Nanobody design against an Enterobacteriaceae glycosyltransferase subfamily 4-like N-terminal domain-containing protein

Target sequence: MSKKITVFGTRGIPDVLGGVETHCQNLYPAIKQQFDADICVIARSPYVNYKRSVYKKVETYALWAPKKRSLEAIVHSVLAAFRTRIDHSDIVHVHAIGPGLVIPLLRVMGKKVVFTHHGPDYDRQKWGFVAKKILLLGERWAVRYANEVIVISEVINQLIQKNMVAMMRI

Starting nanobody, numbered sequentially along the chain: EVQLVESGGGLVQPGGSLRLSCAASGYTPSIGYMGWYRQAPGKGREFVAAISRDGITKYADSVKGRFTISRDNSKNTVYLQMNSLRAEDTAVYYCAADGFYGDDPIYWGQGTQVTVSS

Backbone model:
């Protein structure tokens, strides 16, 4: 029986600029080759030229996101979280700490959640005090409530350990 | 604030070559990916190529084998060597940059015109 994996927290695939985007463009075709799983990557509509498409047997679907910088990731993530109910997703893979804010909602919906931490976005100089607090909350919620947490480097792993007592609970 | 300045566009015959440059200034240590998009008249903006700080490259299928992206981190400059140019490569080419960790909005240059014509 194949599992349905829904992915969000990225602008989209394929051919979207960015580190998260490049990671996802390479990762999910590789997972598709190794496992019998149905994979859908939910893109943000401003960054892609499709509504529905397929990239190397990975389904892609564009959901609306606001063009306003501060709202784009969180509004899209909320919409994507509710989309996982419609799609009957078994596993939800969430990327980055901003979208991580919706992980408690996904857990209440009964989803198995994998979270990948791509780095401490709250350390960027562009964020004001309130936004930094919200991103820190997103990091704490993602690490605490996700079923599995993936980090892209040992530096990020050490940061999470410093900020949290435990990384994983089943 | 990141600022991107393109150069190197122009008119070239089919089969010819051009080299585009884009220099970044401002908060440049935070830039993780730099690259190029293009927009032909009447079409949406299309990804062309990108390169990470560590030299990992990504190309659109339509340009693989003809275009080469490279990066000089000491100058915070990205280059696009365009060979074997075709009429369908005619577009405004935009430099683009993205942050190292986040899903920050893409920073855009002003664009440089590339025209491939007999």
């Amino acid at each position: 029986m194949s599992k349905k994996i829904t992915v969000f927290g990225t602008r989209g695939i394929p051919d979207v600029l960015g580190g998260v985007e490049t990671h996802c463009q390479n990762l999910y075709p590789a997972i598709k080759q190794q496992f019998d799983a149905d994979i859908c990557v939910i893109a943000r509509s401003p960054y892609v030229n499709y509504k529905r498409s397929v990239y190397k047997k990975v389904e892609t679907y564009a959901l609306w996101a606001p063009k306003k910088r501060s709202l784009e990731a969180i509004v899209h993530s909320v919409l994507a979280a509710f989309r996982t109910r419609i799609d009957h997703s078994d596993i939800v893979h969430v990327h980055a700490i901003g979208p991580g804010l919706v992980i408690p909602l996904l857990r209440v919906m009964g989803k198995k959640v994998v979270f990948t931490h791509h780095g401490p976005d709250y350390d960027r100089q562009k964020w004001g005090f309130v936004a930094k607090k919200i991103l820190l909350l997103g990091e704490r919620w993602a690490v605490r409530y996700a079923n599995e947490v993936i980090v892209i480097s040992e530096v990020i792993n050490q940061l999470i350990q410093k900020n949290m007592v435990a990384m994983m609970r089943i | 604030e990141v600022q991107l300045v393109e150069s190197g566009g122009g008119l070239v015959q089919p089969g010819g070559s051009l080299r585009l440059s884009c220099a970044a200034s401002g908060y440049t240590p935070s830039i993780g990916y730099m690259g190029w998009y293009r927009q032909a008249p009447g079409k949406g903006r299309e990804f062309v190529a990108a390169i990470s700080r560590d030299g990992i490259t990504k190309y659109a299928d339509s340009v693989k084998g003809r275009f080469t992206i490279s990066r000089d981190n000491s100058k915070n400059t990205v280059y696009l060597q365009m060979n074997s140019l075709r009429a369908e490569d005619t577009a405004v080419y935009y430099c683009a940059a993205d942050g190292f960790y986040g899903d920050d909005p893409i920073y855009w240059g002003q664009g440089t015109q590339v025209t491939v014509s007999s």

All structures here are modelled, and each verdict rests on a predicted interface score rather than a measured affinity.

1. F100K, in CDR3, is predicted to boost binding and becomes the parent sequence. Both side chains only graze target Arg124, and binder Asp104 stops resting against target Lys126, so the contacts do not explain the gain.

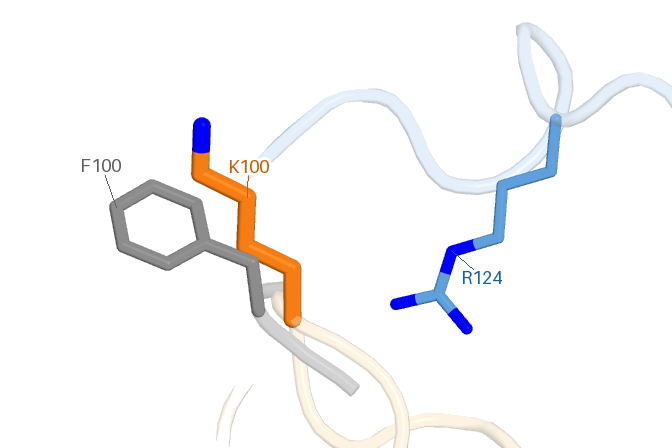
F100K beside target Arg124, with the old side chain gray, the new one orange and the target blue. Each close-up shows one of several predicted models, with close polar atoms joined by dashes; only those that persist from model to model count as bonds in the text.

2. Y101N/Y107F, both in CDR3, is expected to enhance affinity and is carried forward. Asn101 stays against target His118 and Gly119, trades Pro120 for Asp121 and adds a hydrogen bond to the Gly119 backbone, suggesting that a small amide suits this loop. Phe107 loses the tyrosine's bond to target Lys126 and most contact with target Arg69, which gains a salt bridge to binder Glu1. Neither mutation is tested alone.

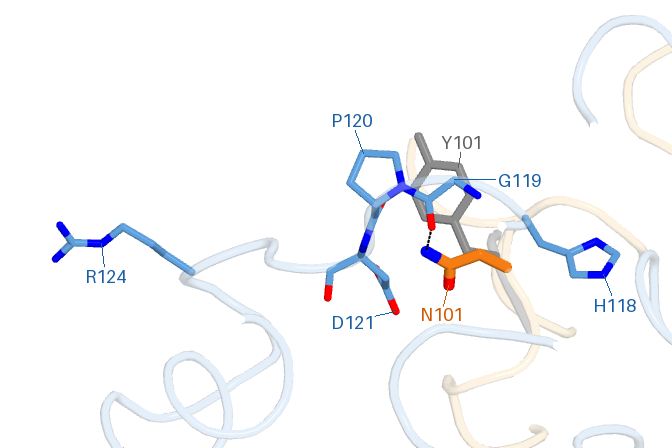
Y101N with target His118, Gly119, Pro120 and Asp121.

3. Y33I/Y59G, in CDR1 and CDR2, is far inferior by the score and is dropped. Ile33 still meets target Leu17 and Gly18 but misses Gly19, while Gly59 gives up a marginal contact with target Asp15. Binder Lys58 also loses its bond to target Val16, and binder Asn101 its packing against target Gly119. Either the shorter side chain at 33 or a more flexible backbone at 59 could be responsible.

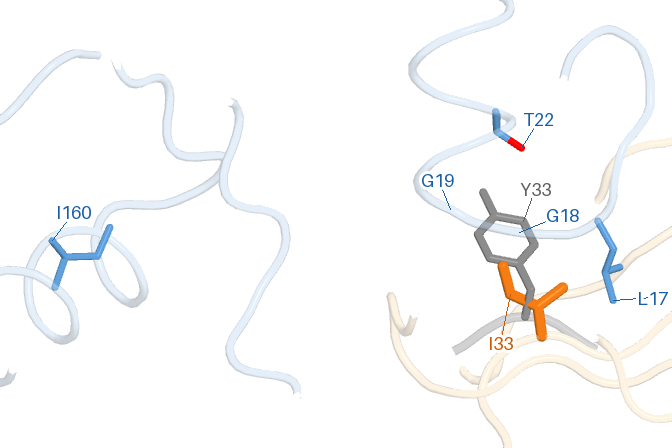
Y33I with target Leu17, Gly18 and Gly19.

4. I56N/D104N, in CDR2 and CDR3, leaves predicted affinity about level, so the parent sequence stands. Position 56 has no stable target contact in either form. Asn104 loses the salt bridge and packing with target Lys126 but keeps its backbone hydrogen bond to target Arg11. Removing a negative charge near target Asp121 may offset the loss.

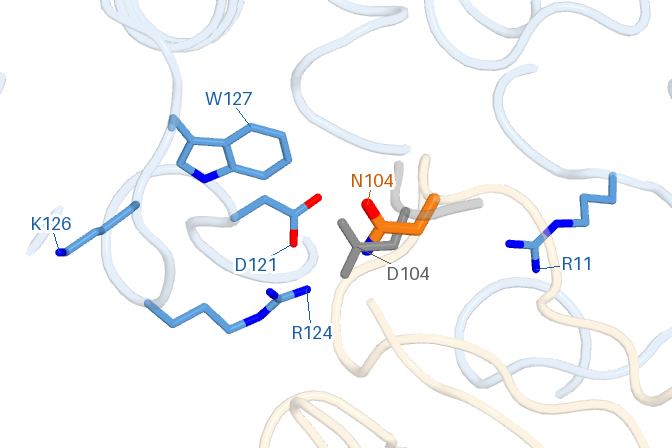
D104N with target Arg11, Asp121 and Lys126.

5. D104G is comparable by the score and is not kept. Even glycine preserves the bond to target Arg11, while binder Tyr27 gains contact with target Lys126. The backbone at 104 appears to matter more than the side chain.

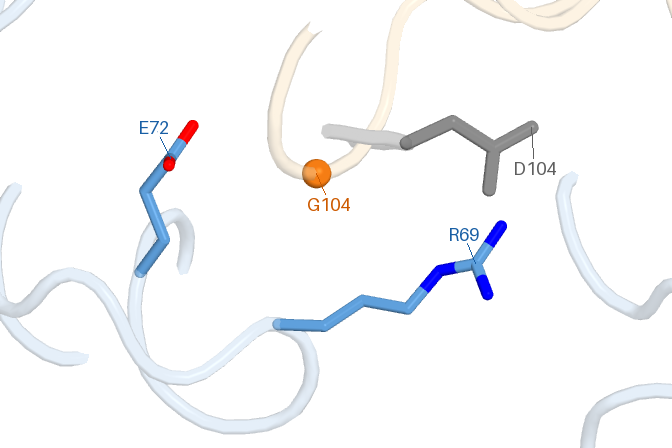
D104G with target Arg69 and Glu72, the old binder superimposed on the new pose.

6. Y33T/D98W, in CDR1 and CDR3, is predicted to diminish binding sharply and is discarded. In the parent sequence, both positions lie against target Leu17 and Gly18, and binder Asp98 forms a salt bridge with target Arg11. The candidate cannot be placed reliably, so lost charge pairing and crowding by tryptophan remain conjectures.

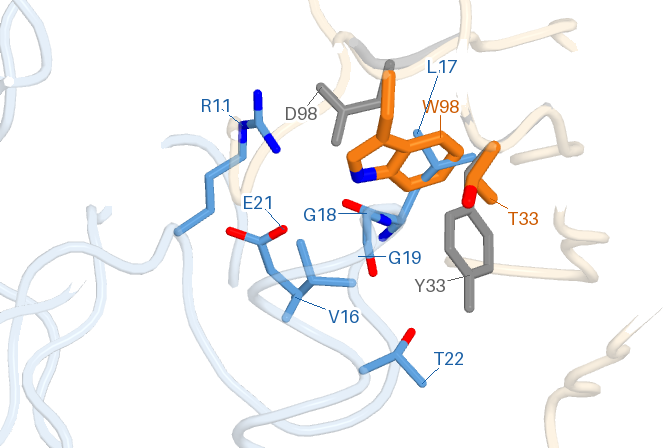
Y33T/D98W overlaid on the earlier pose, with target Arg11, Leu17, Gly18 and Gly19.

7. P105L, in CDR3, makes little difference to predicted binding and is not adopted. Leucine keeps proline's contact with target Arg69 and also reaches Glu72, but binder Glu1 loses its salt bridge to Arg69. These changes may cancel.

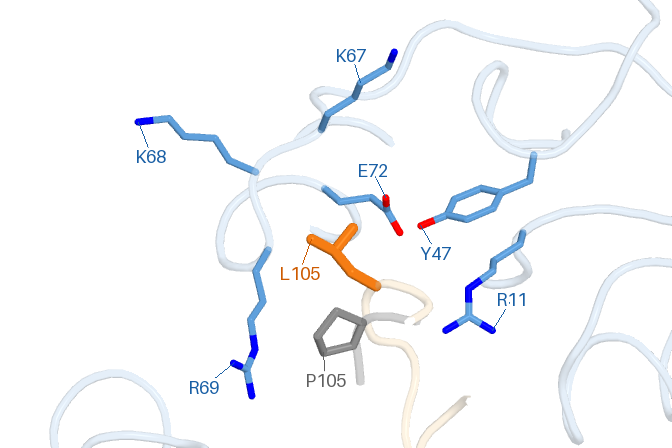
P105L with target Tyr47, Arg69 and Glu72.

8. D103T/D104G, in CDR3, roughly ties with the parent sequence by the score and is set aside. Thr103 exchanges a hydrogen bond to the target Gly98 backbone for bonds to target Arg44 and Asp121 and contact with Ala96. The backbone of binder Gly102 gains a bond to target Arg11, but the salt bridges to target Lys126 and Arg69 disappear, perhaps balancing the gains.

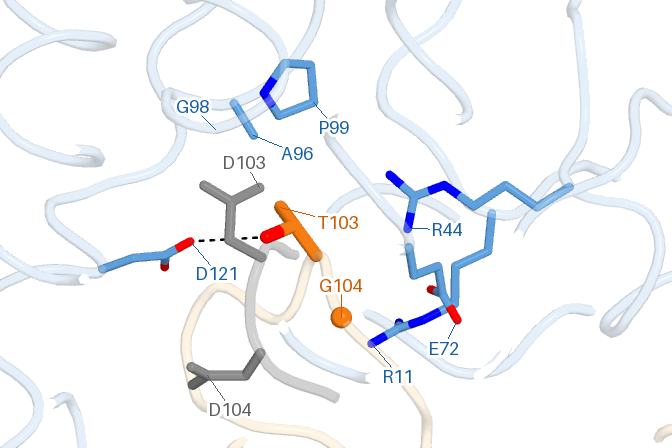
D103T/D104G with target Arg11, Arg44, Ala96 and Asp121.

9. K58Y, in CDR2, is expected to reduce affinity, so lysine stays. It hydrogen bonds to target Thr22, Gln25 and the Val16 backbone, whereas tyrosine merely leans on Thr22. Aromatic packing seems a poor substitute for an amino group that can serve several acceptors.

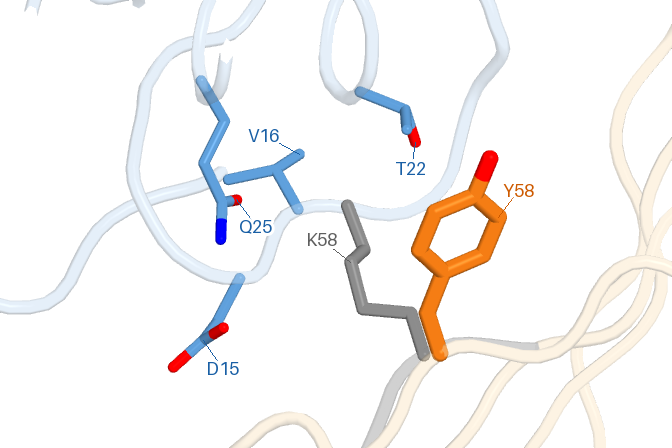
K58Y with target Val16, Thr22 and Gln25.

10. D98S is predicted to diminish binding greatly and is rejected. No dependable pose emerges. Serine is shorter and uncharged, so the likely cost is aspartate's salt bridge to target Arg11 and its fit against Leu17 and Gly18. Any relief of repulsion from target Glu21 apparently cannot compensate.

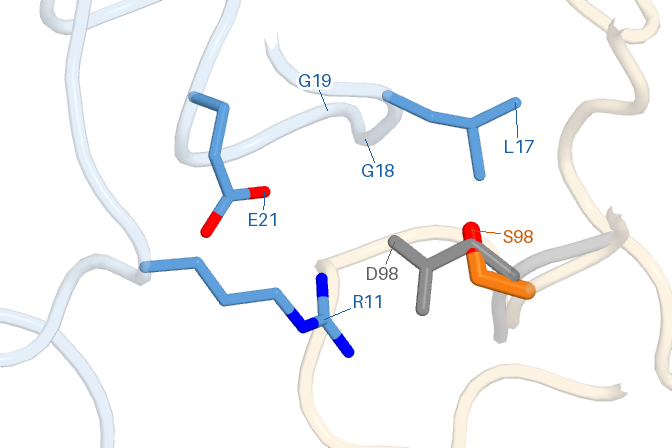
D98S overlaid on the earlier pose, with target Arg11, Leu17, Gly18 and Glu21.

11. K58N is inferior by the score and is not retained. Asparagine makes no lasting target contact, forfeiting the bonds to target Val16, Thr22 and Gln25. Together with K58Y, this suggests that polarity alone is insufficient and the site favors lysine's reach and charged tip.

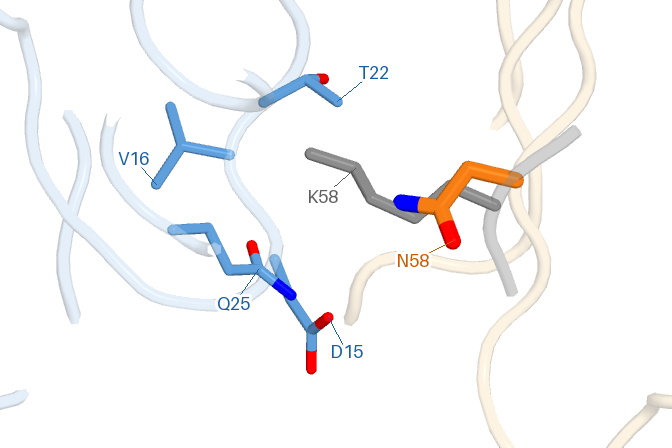
K58N with target Asp15, Val16, Thr22 and Gln25.

12. I106L, in CDR3, is expected to enhance affinity and joins the parent sequence. Leucine keeps the contacts with target Arg11, Leu17 and Tyr47, and its backbone gains a hydrogen bond to Tyr47. Binder Pro105 adds a backbone bond to target Arg69 and contact with Glu72, though binder Asp98 loses contact with target Leu17. Moving the side-chain branch outward may let the loop settle more closely.

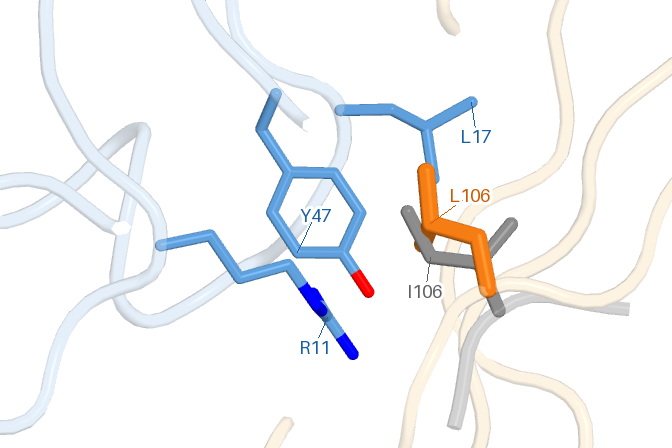
I106L with target Arg11, Leu17 and Tyr47.

13. K100L/D103L, in CDR3, is expected to reduce affinity severely and is abandoned. Previously, Lys100 brushes target Asp121 and binder Asp103 bonds to the target Gly98 backbone. Leucine side chains offer neither charge nor hydrogen bonds, but with an uncertain pose and no single mutations to compare, the cause is unresolved.

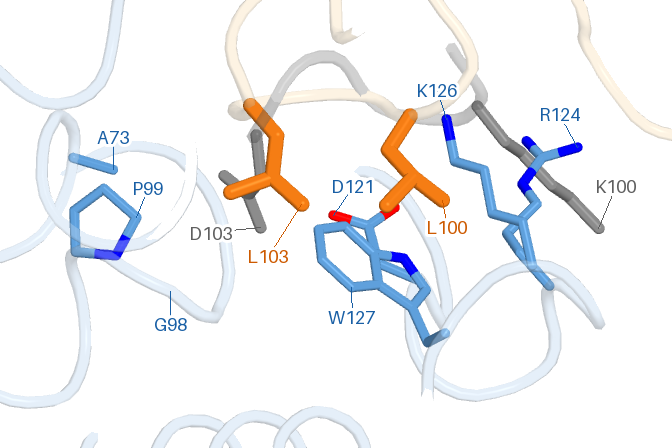
K100L/D103L with target Gly98, Pro99 and Asp121.

14. G102D/D103F is much inferior by the score, and the parent sequence holds. Asp102 lies along target Ala96 to Pro99 and bonds to the backbone there, but brings its charge near target Asp121. Phe103 trades the Gly98 hydrogen bond for packing against target Ile74, Gly98, Ile134 and Leu135, while binder Pro105 loses its bond to target Arg69. Repulsion or a shifted loop may outweigh the added contacts.

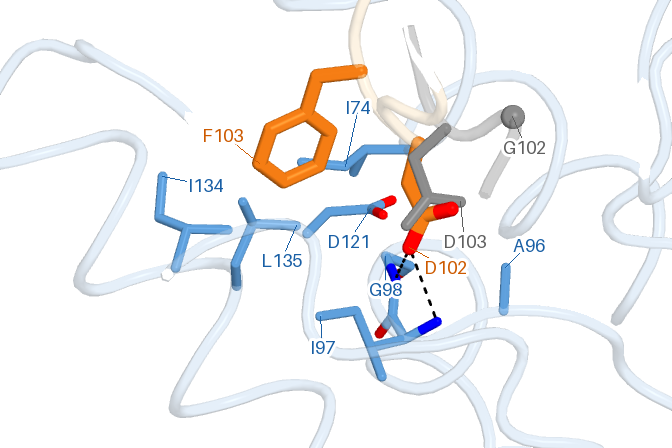
G102D/D103F with target Ile74, Gly98, Asp121 and Ile134, the old binder superimposed on the new pose.

15. D103T is predicted to diminish binding and is not carried forward. Threonine leaves target Gly98, hydrogen bonds to target Arg44 and the Gly9 backbone, and nestles against Gly9 and Val20. These plausible contacts do not account for the decline.

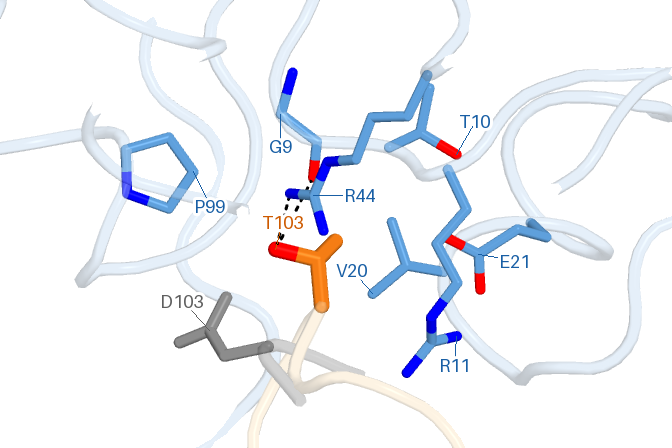
D103T with target Gly9, Val20 and Arg44.

16. Y59Q/D98S is far inferior by the score and is dropped. The model finds no convincing placement. Binder Tyr59 only skims target Asp15, whereas binder Asp98 pairs with target Arg11, and candidate 10 suggests that D98S is enough to cause the loss.

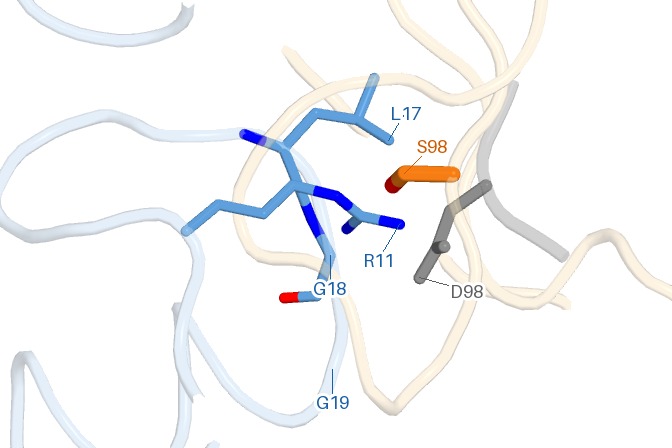
D98S overlaid on the earlier pose, with target Arg11, Leu17, Gly18 and Gly19.

17. Y33I/A97D, in CDR1 and CDR3, is expected to reduce affinity steeply and is rejected. Tyr33 covers target Leu17 to Gly19 and bonds to Gln161 in the parent sequence, while binder Ala97 lightly touches target Leu17. Removing the ring or placing a charge beside that leucine could each hurt, but there is no trustworthy pose to check.

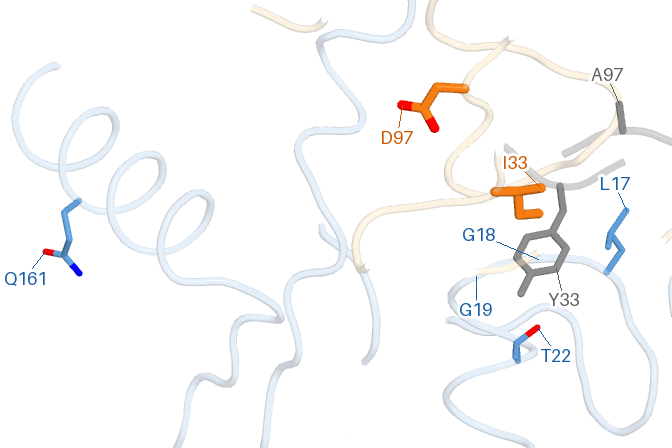
Y33I/A97D with target Leu17, Gly18, Gly19 and Gln161.

18. G102S/D103T is superior by the score and is adopted. Thr103 makes the same contacts as in candidate 15, and the Ser102 backbone now bonds to target Arg11. Binder Tyr27, Ser30 and Asp98 gain contact with target Lys126, Tyr122 and Leu17, respectively. Adding serine thus turns the predicted loss from D103T into a gain, perhaps by steadying the loop, although G102S alone is untested.

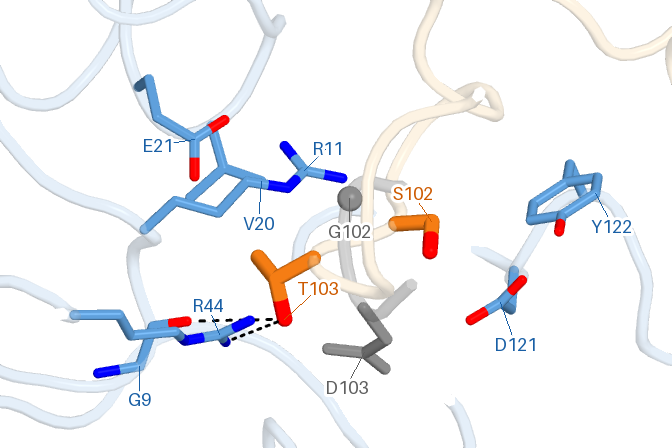
G102S/D103T with target Gly9, Arg11, Val20 and Arg44.

The best design, F100K/Y101N/G102S/D103T/I106L/Y107F, is far superior to the start by the score, and its interface is predicted with confidence.

Final sequence: EVQLVESGGGLVQPGGSLRLSCAASGYTPSIGYMGWYRQAPGKGREFVAAISRDGITKYADSVKGRFTISRDNSKNTVYLQMNSLRAEDTAVYYCAADGKNSTDPLFWGQGTQVTVSS

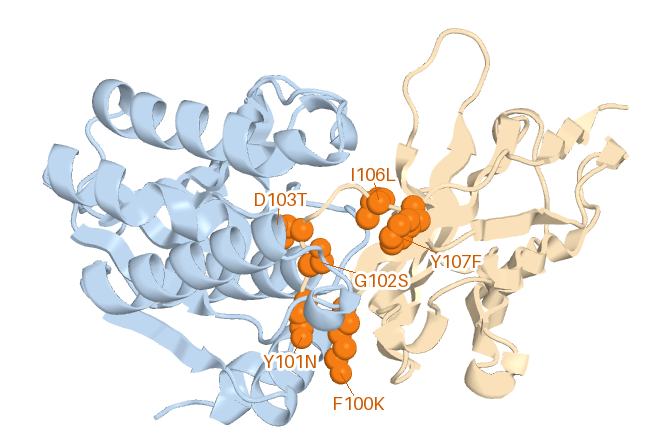
The final complex, with the target pale blue, the binder pale orange and side chains that differ from the start as orange spheres.

The predictions favor a binder that surrounds the target stretch from Arg11 to Gln25. The clearest preferences are aspartate at binder position 98 and lysine at 58, each supported by single mutations. Asp98 pairs with target Arg11 in earlier models, but in the final one it sits against Leu17 and Gly18 and bonds to the Gly19 backbone, so its value may extend beyond charge. Lys58 links target Val16, Thr22 and Gln25. Binder aromatics Tyr33, Tyr37 and Phe47 gather around target Leu17, although Tyr33 is only changed alongside other mutations and the other two are never varied.

In CDR3, the predictions favor lysine at 100, which ultimately forms a salt bridge with target Glu154, and leucine at 106 against target Arg11, Leu17 and Tyr47. Between them, small polar residues suit the target's exposed backbone and arginines: Asn101, supported only together with Phe107, and Ser102 paired with Thr103. Binder positions 56, 104 and 105 tolerate the substitutions tried. The models argue against replacing Asp98 or Lys58, shrinking Tyr33, or introducing D103T by itself, and the combinations with a bulky hydrophobic residue at 103 or an added acid at 97 or 102 all fare poorly.